Student: The target is a HEPN domain-containing protein: MPTRADFQQLADVRAAEAAALIAAGLWDGAYYLAGYAVECALKACIAKMTVAEEFPDKERAYKAFTHDIEQLVKLAQLKDVRDDDAKADPEFRDNWNLVKGWAEDSRYARWTDLQARAILSAVTDPAHGVLPWIKRLW

The starting minibinder is: DAEAEAIVDRALEALGGSGAVDNLLVILDRADASSPPTPLKGADEQQARFVLVALRSLSAERRASLKAAAERKRREQQQ

Computed backbone of the complex, before any changes:
Amino acid sequence: MPTRADFQQLADVRAAEAAALIAAGLWDGAYYLAGYAVECALKACIAKMTVAEEFPDKERAYKAFTHDIEQLVKLAQLKDVRDDDAKADPEFRDNWNLVKGWAEDSRYARWTDLQARAILSAVTDPAHGVLPWIKRLW
Amino acid sequence: DAEAEAIVDRALEALGGSGAVDNLLVILDRADASSPPTPLKGADEQQARFVLVALRSLSAERRASLKAAAERKRREQQQ
């Protein structure tokens, strides 16, 4: 079973891969991996909540095998703090609203450079990005 | 300059509709100032969000070039 540390490493690797794909002009892959980095980071938070810091067992993990970012936020018990921080920071709010739309259409759609750059920025921006925020809690 | 025109064209395509230039100018102002939102006329909310976040990630110099290009396009449409 992946550990909290495994998911933390995966989140960093996926974000770095997404940035590399942006540099290569590969927008579809960049868009997908940027959102997947957030999914991994949230799974690290969920793993933190167990005794062994391992991802929940299969029966308890059915909800956590989702690609729905908003469901993962709820399972990690981060919704209230995220919503409070979003009220205080409109850029963080906009970034989260963009990221939570990932997953429903990301692997079946074509993405433009504008969309890929937007989601990578929403994920990685040091001041208002979703991933740096999660890293302070994971 | 030609790059600025291309970015404006891509953003207008994403926003769509007859009000796309006006909406782009509103979004550029939001990206510079994080001001309270002026309602967008006829824009797809998700596409407007992509444009806003993308423009926010650009330098202020690049955004100024995009604003100048969008203003030129608005003037042309009023001819």

Tutor: Every structure and effect here comes from comparing computed models, not from measurement.

Student: The first variant changes binder Gln77 to Gly, in helix 4, where the glutamine has no lasting contact with the target. What happens?

Tutor: Predicted affinity is about the same, so the starting design remains the baseline. Glycine makes no lasting contact either, which suggests this position contributes little to the interface.

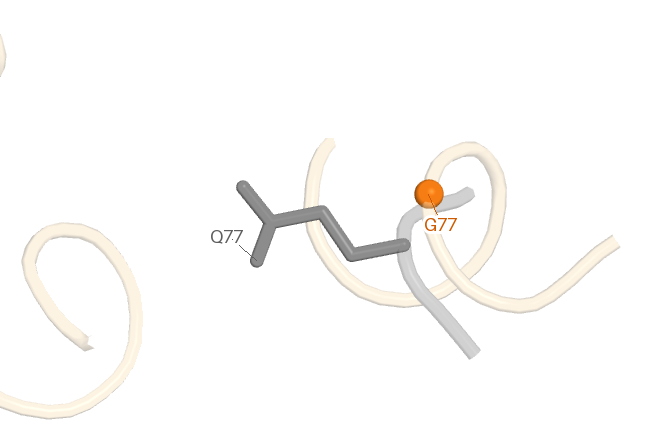
Binder Gln77 to Gly is shown with the old residue gray and the new one orange; target residues, blue in close-ups, are too distant to appear. The close-ups each come from a single predicted structure, whose polar contacts are dashed; the discussion ignores those that don't recur across predictions.

Student: What about Pro37 to Phe, in a binder loop? The proline has no regular partner on the target.

Tutor: Predicted affinity is higher, and this variant becomes the baseline. Phe37 forms a backbone hydrogen bond with target Asp94, and binder Pro36 settles against target Pro90, though binder Arg49 leaves target Leu98. Proline restricts the backbone and lacks an amide hydrogen, so replacing it may help the loop fit. The aromatic ring need not be the cause.

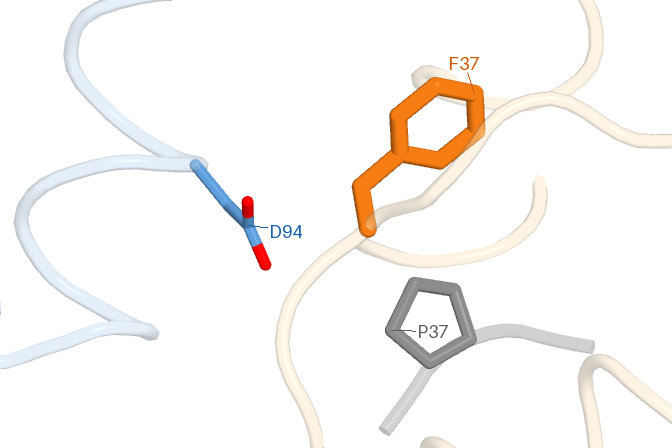
Binder Pro37 to Phe is shown beside target Asp94, with the old binder overlaid on the new pose.

Student: Ala54, in binder helix 3, rests against target Leu114 and Ala118. How does Ala54 to Lys fare?

Tutor: It gives much lower predicted affinity. Lysine touches target Leu114 and Arg117, bringing two positive charges close together. Repulsion is the likely problem, and Ala54 stays.

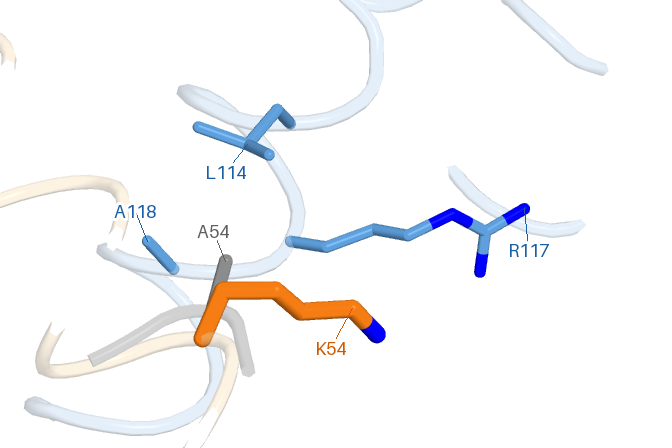
Binder Ala54 to Lys appears with target Leu114, Arg117 and Ala118.

Student: In the same helix, Phe50 nestles among target Tyr31, Leu98, Trp111 and Gln115. What does Phe50 to Asn do?

Tutor: Predicted affinity is far lower. Asparagine only grazes target Leu98, Gln115 and Ala118, probably being too small and polar for this largely hydrophobic pocket. Binder Phe37 gains a backbone hydrogen bond to target Arg93, and binder Arg49 regains target Leu98, but these do not compensate.

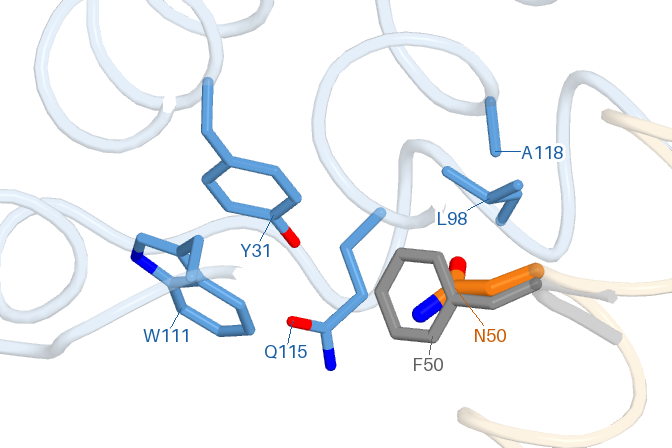
Binder Phe50 to Asn is shown among target Tyr31, Leu98, Trp111, Gln115 and Ala118.

Student: And Phe50 to Val, replacing the same ring in that pocket?

Tutor: Predicted affinity is lower, so Phe50 is kept. Valine contacts target Leu98, Leu114 and Gln115 but misses Tyr31 and Trp111, and binder Gln47 loses its hydrogen bond to target Gln115. Valine's hydrophobic character may explain the milder penalty, but it seems too short to reach the aromatic residues.

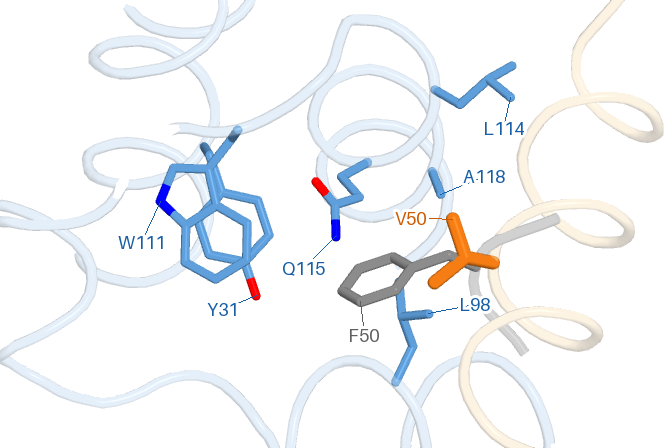
Binder Phe50 to Val is shown among target Tyr31, Leu98, Trp111, Leu114, Gln115 and Ala118.

Student: Binder Leu52, also in helix 3, just brushes target Asp94. What comes of Leu52 to Phe?

Tutor: The variant has lower predicted affinity and is set aside. The ring still only skims Asp94. Binder Arg49 picks up target Leu98 and binder Arg56 hydrogen-bonds to target Asn95, while binder Ser34 loses its hydrogen bond to target Glu91. Extra bulk may disturb the loop, but these mixed changes give no clear explanation.

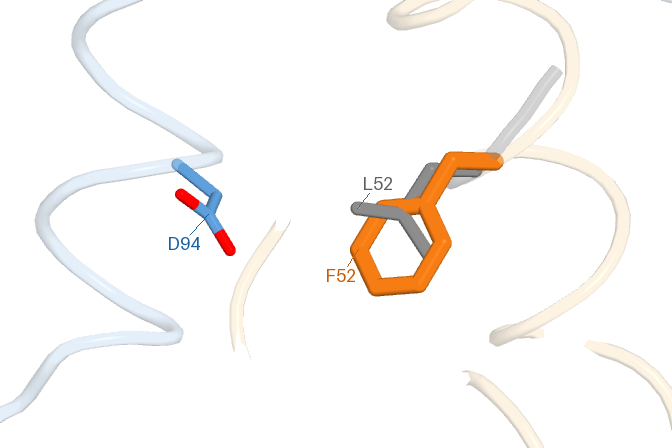
Binder Leu52 to Phe appears beside target Asp94.

Student: In the binder loop, Pro36 lies against target Pro90. What happens with Pro36 to Lys?

Tutor: Predicted affinity comes out lower, so proline stays. Lysine finds no stable partner, and binder Phe37 loses its backbone hydrogen bond to target Asp94, although binder Arg49 regains target Leu98. Proline here probably supplies both a compact contact surface and a shape that positions its neighbor.

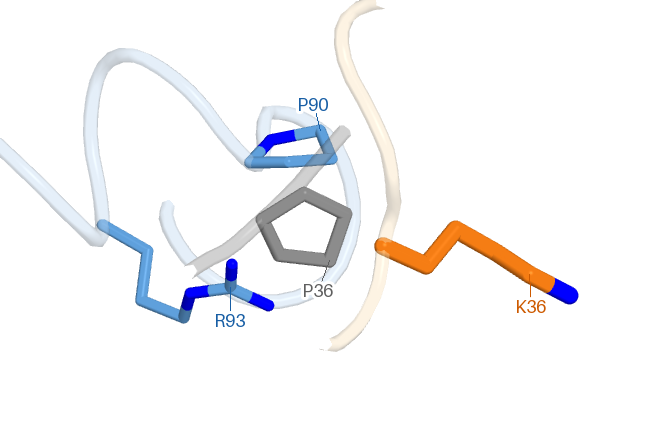
Binder Pro36 to Lys is shown near target Pro90 and Arg93, with the old binder overlaid on the new pose.

Student: Arg56, in binder helix 3, lies against target Glu91 and forms salt bridges with it and Asp94. What about Arg56 to His?

Tutor: That mutation leaves predicted affinity much lower. Histidine touches both acids and hydrogen-bonds to Asp94, but the salt bridges vanish, presumably because it is shorter and mostly uncharged. The binder loop also rearranges: Ser34, Pro36 and Phe37 lose their earlier contacts, while Ser34 and Ser35 meet target Pro90 and Arg93, respectively. Arginine is retained.

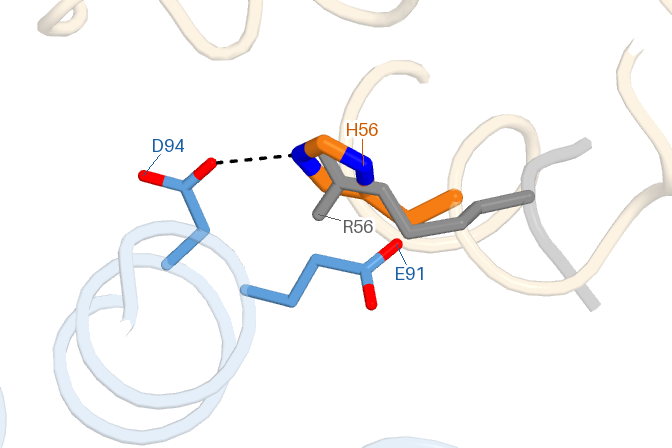
Binder Arg56 to His appears with target Glu91 and Asp94.

Student: Ala14, in binder helix 1, makes no consistent contact with the target. How does Ala14 to Leu turn out?

Tutor: It has higher predicted affinity, so Leu14 joins Phe37 in the baseline. Leucine reaches target Leu114 and Gln115, and binder Arg49 again meets target Leu98. The longer hydrophobic side chain probably covers surface that alanine cannot reach.

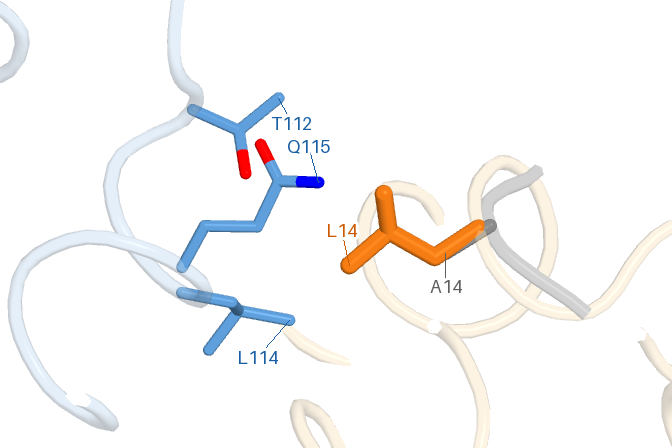
Binder Ala14 to Leu is shown near target Thr112, Leu114 and Gln115.

Student: What does binder Arg56 to Ile do, given arginine's salt bridges to target Glu91 and Asp94?

Tutor: Predicted affinity is far lower than the baseline's. The binder cannot be placed reliably, so its new contacts are unknown. Isoleucine cannot form salt bridges, and together with the histidine result, that suggests this acidic patch needs a long, positive partner.

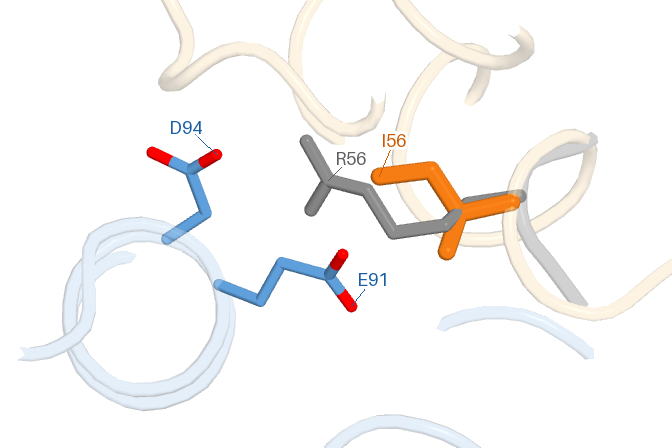
Binder Arg56 to Ile is shown beside target Glu91 and Asp94, with the variant overlaid on the earlier design's pose.

Student: Binder Ala6, in helix 1, has no persistent target contact. What follows from Ala6 to Arg?

Tutor: Predicted affinity hardly moves, and Ala6 stays. Arginine forms no lasting contact either, so the added charge apparently goes unused.

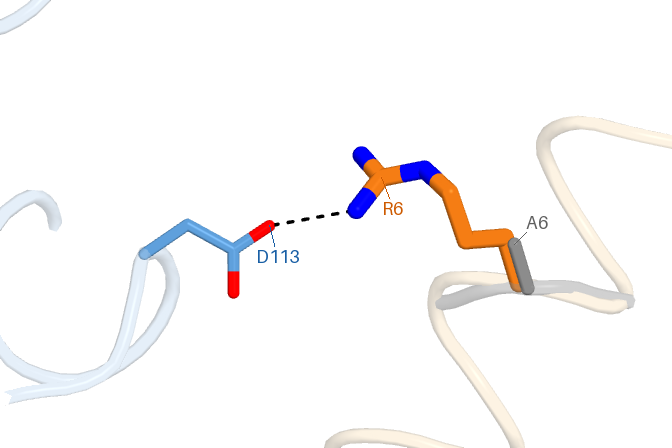
Binder Ala6 to Arg appears with target Asp113.

Student: Val53, in binder helix 3, sits against target Leu98 and Ala118. What about Val53 to Asn?

Tutor: Much lower predicted affinity results, so valine is kept. The modelled complex is too uncertain to read contacts from. A plausible reason is that burying a polar amide against these nonpolar side chains costs hydrogen bonds to water without replacing them.

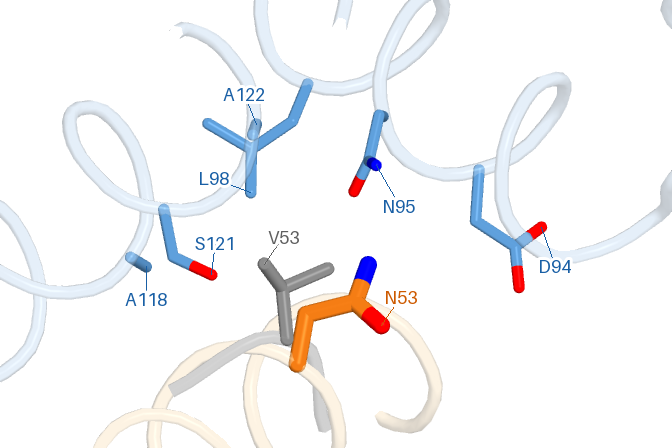
Binder Val53 to Asn is shown among target Asp94, Asn95, Leu98, Ala118, Ser121 and Ala122.

Student: In this baseline, binder Phe50 touches target Tyr31, Leu98, Trp111, Gln115 and Ala118. How does Phe50 to Trp compare?

Tutor: Its predicted affinity is far lower. Tryptophan keeps most of those partners and adds target Ile119, but loses Trp111, and the hydrogen bond from binder Gln47 to target Gln115 disappears. The larger ring probably sits differently in a pocket that suits phenylalanine's shape, and Phe50 remains.

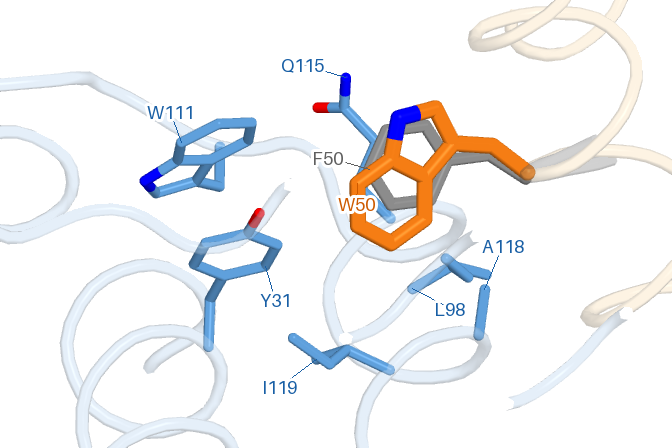
Binder Phe50 to Trp is shown among target Tyr31, Leu98, Trp111, Gln115, Ala118 and Ile119.

Student: Gln46, in binder helix 3, lightly touches target Asn97, Leu98 and Gly101. What does Gln46 to Leu change?

Tutor: Predicted affinity is essentially unchanged, and the mutation is not carried forward. Leucine only grazes target Leu98 and Asp105, while binder Arg49 slips off Leu98. Neither side chain at position 46 seems buried enough to matter much.

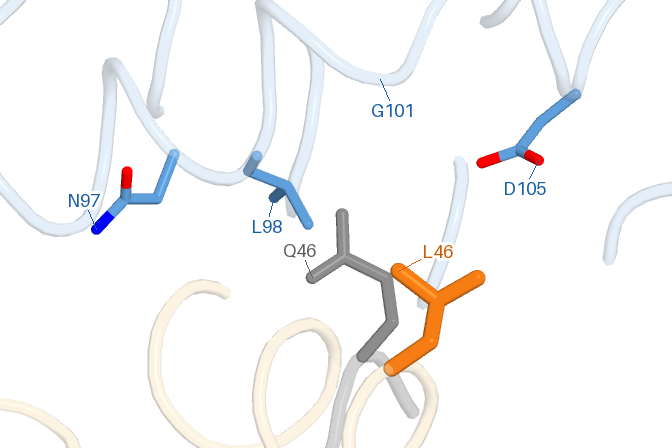
Binder Gln46 to Leu appears with target Asn97, Leu98, Gly101 and Asp105.

Student: Binder Ala54 still rests against target Leu114 and Ala118. What happens with Ala54 to Tyr?

Tutor: Predicted affinity is higher, making this the new baseline. Tyrosine keeps both contacts and adds target Arg117, although binder Phe50 loses touch with target Ala118. An uncharged ring can lie along arginine without the repulsion lysine would meet, and may benefit from cation–pi attraction.

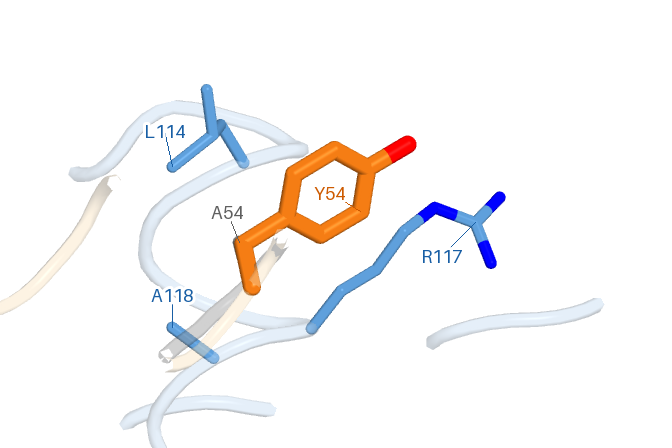
Binder Ala54 to Tyr is shown with target Leu114, Arg117 and Ala118.

Student: With that tyrosine against target Leu114, Arg117 and Ala118, what does binder Tyr54 to Phe do?

Tutor: Predicted affinity stays about level, so Tyr54 remains. Phenylalanine touches the same residues, suggesting that the ring provides the benefit and the hydroxyl adds little.

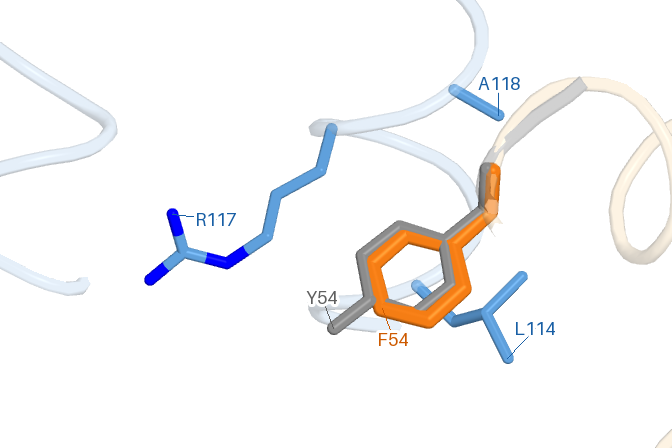
Binder Tyr54 to Phe is shown with target Leu114, Arg117 and Ala118.

Student: Which design comes out best overall?

Tutor: The one combining Pro37 to Phe, Ala14 to Leu and Ala54 to Tyr. Its predicted affinity is far higher than the starting design's, and its interface is modelled with confidence.

Its sequence is: DAEAEAIVDRALELLGGSGAVDNLLVILDRADASSPFTPLKGADEQQARFVLVYLRSLSAERRASLKAAAERKRREQQQ

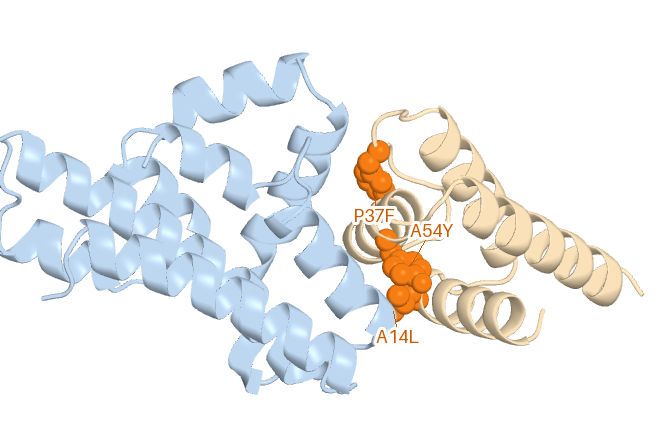
The final complex is shown with the target pale blue, the binder pale orange and the side chains that differ from the start as orange spheres.

Student: So what does this target want from a binder?

Tutor: The predictions favor a closely fitted hydrophobic center on binder helix 3. That means phenylalanine at 50, among target Tyr31, Leu98, Trp111 and Gln115; a nonpolar residue such as valine at 53, against target Leu98, Ala118 and Ala122; and an aromatic ring at 54, against target Leu114, Arg117 and Ala118. Beside this center, they favor arginine at binder position 56, facing target Glu91 and Asp94.

At the edges, they favor binder Leu14 reaching target Leu114 and Gln115, and a binder loop that keeps Pro36 while the backbone at 37 hydrogen-bonds to target Asp94. The final model also retains a salt bridge from binder Arg10 to target Asp113 and a hydrogen bond from binder Gln47 to target Gln115, though no mutation tests either directly.

In the binder, the predictions argue against shrinking or enlarging Phe50, putting a polar side chain at 50 or 53, placing positive charge at 54, adding a ring at 52, or giving up Pro36 or Arg56.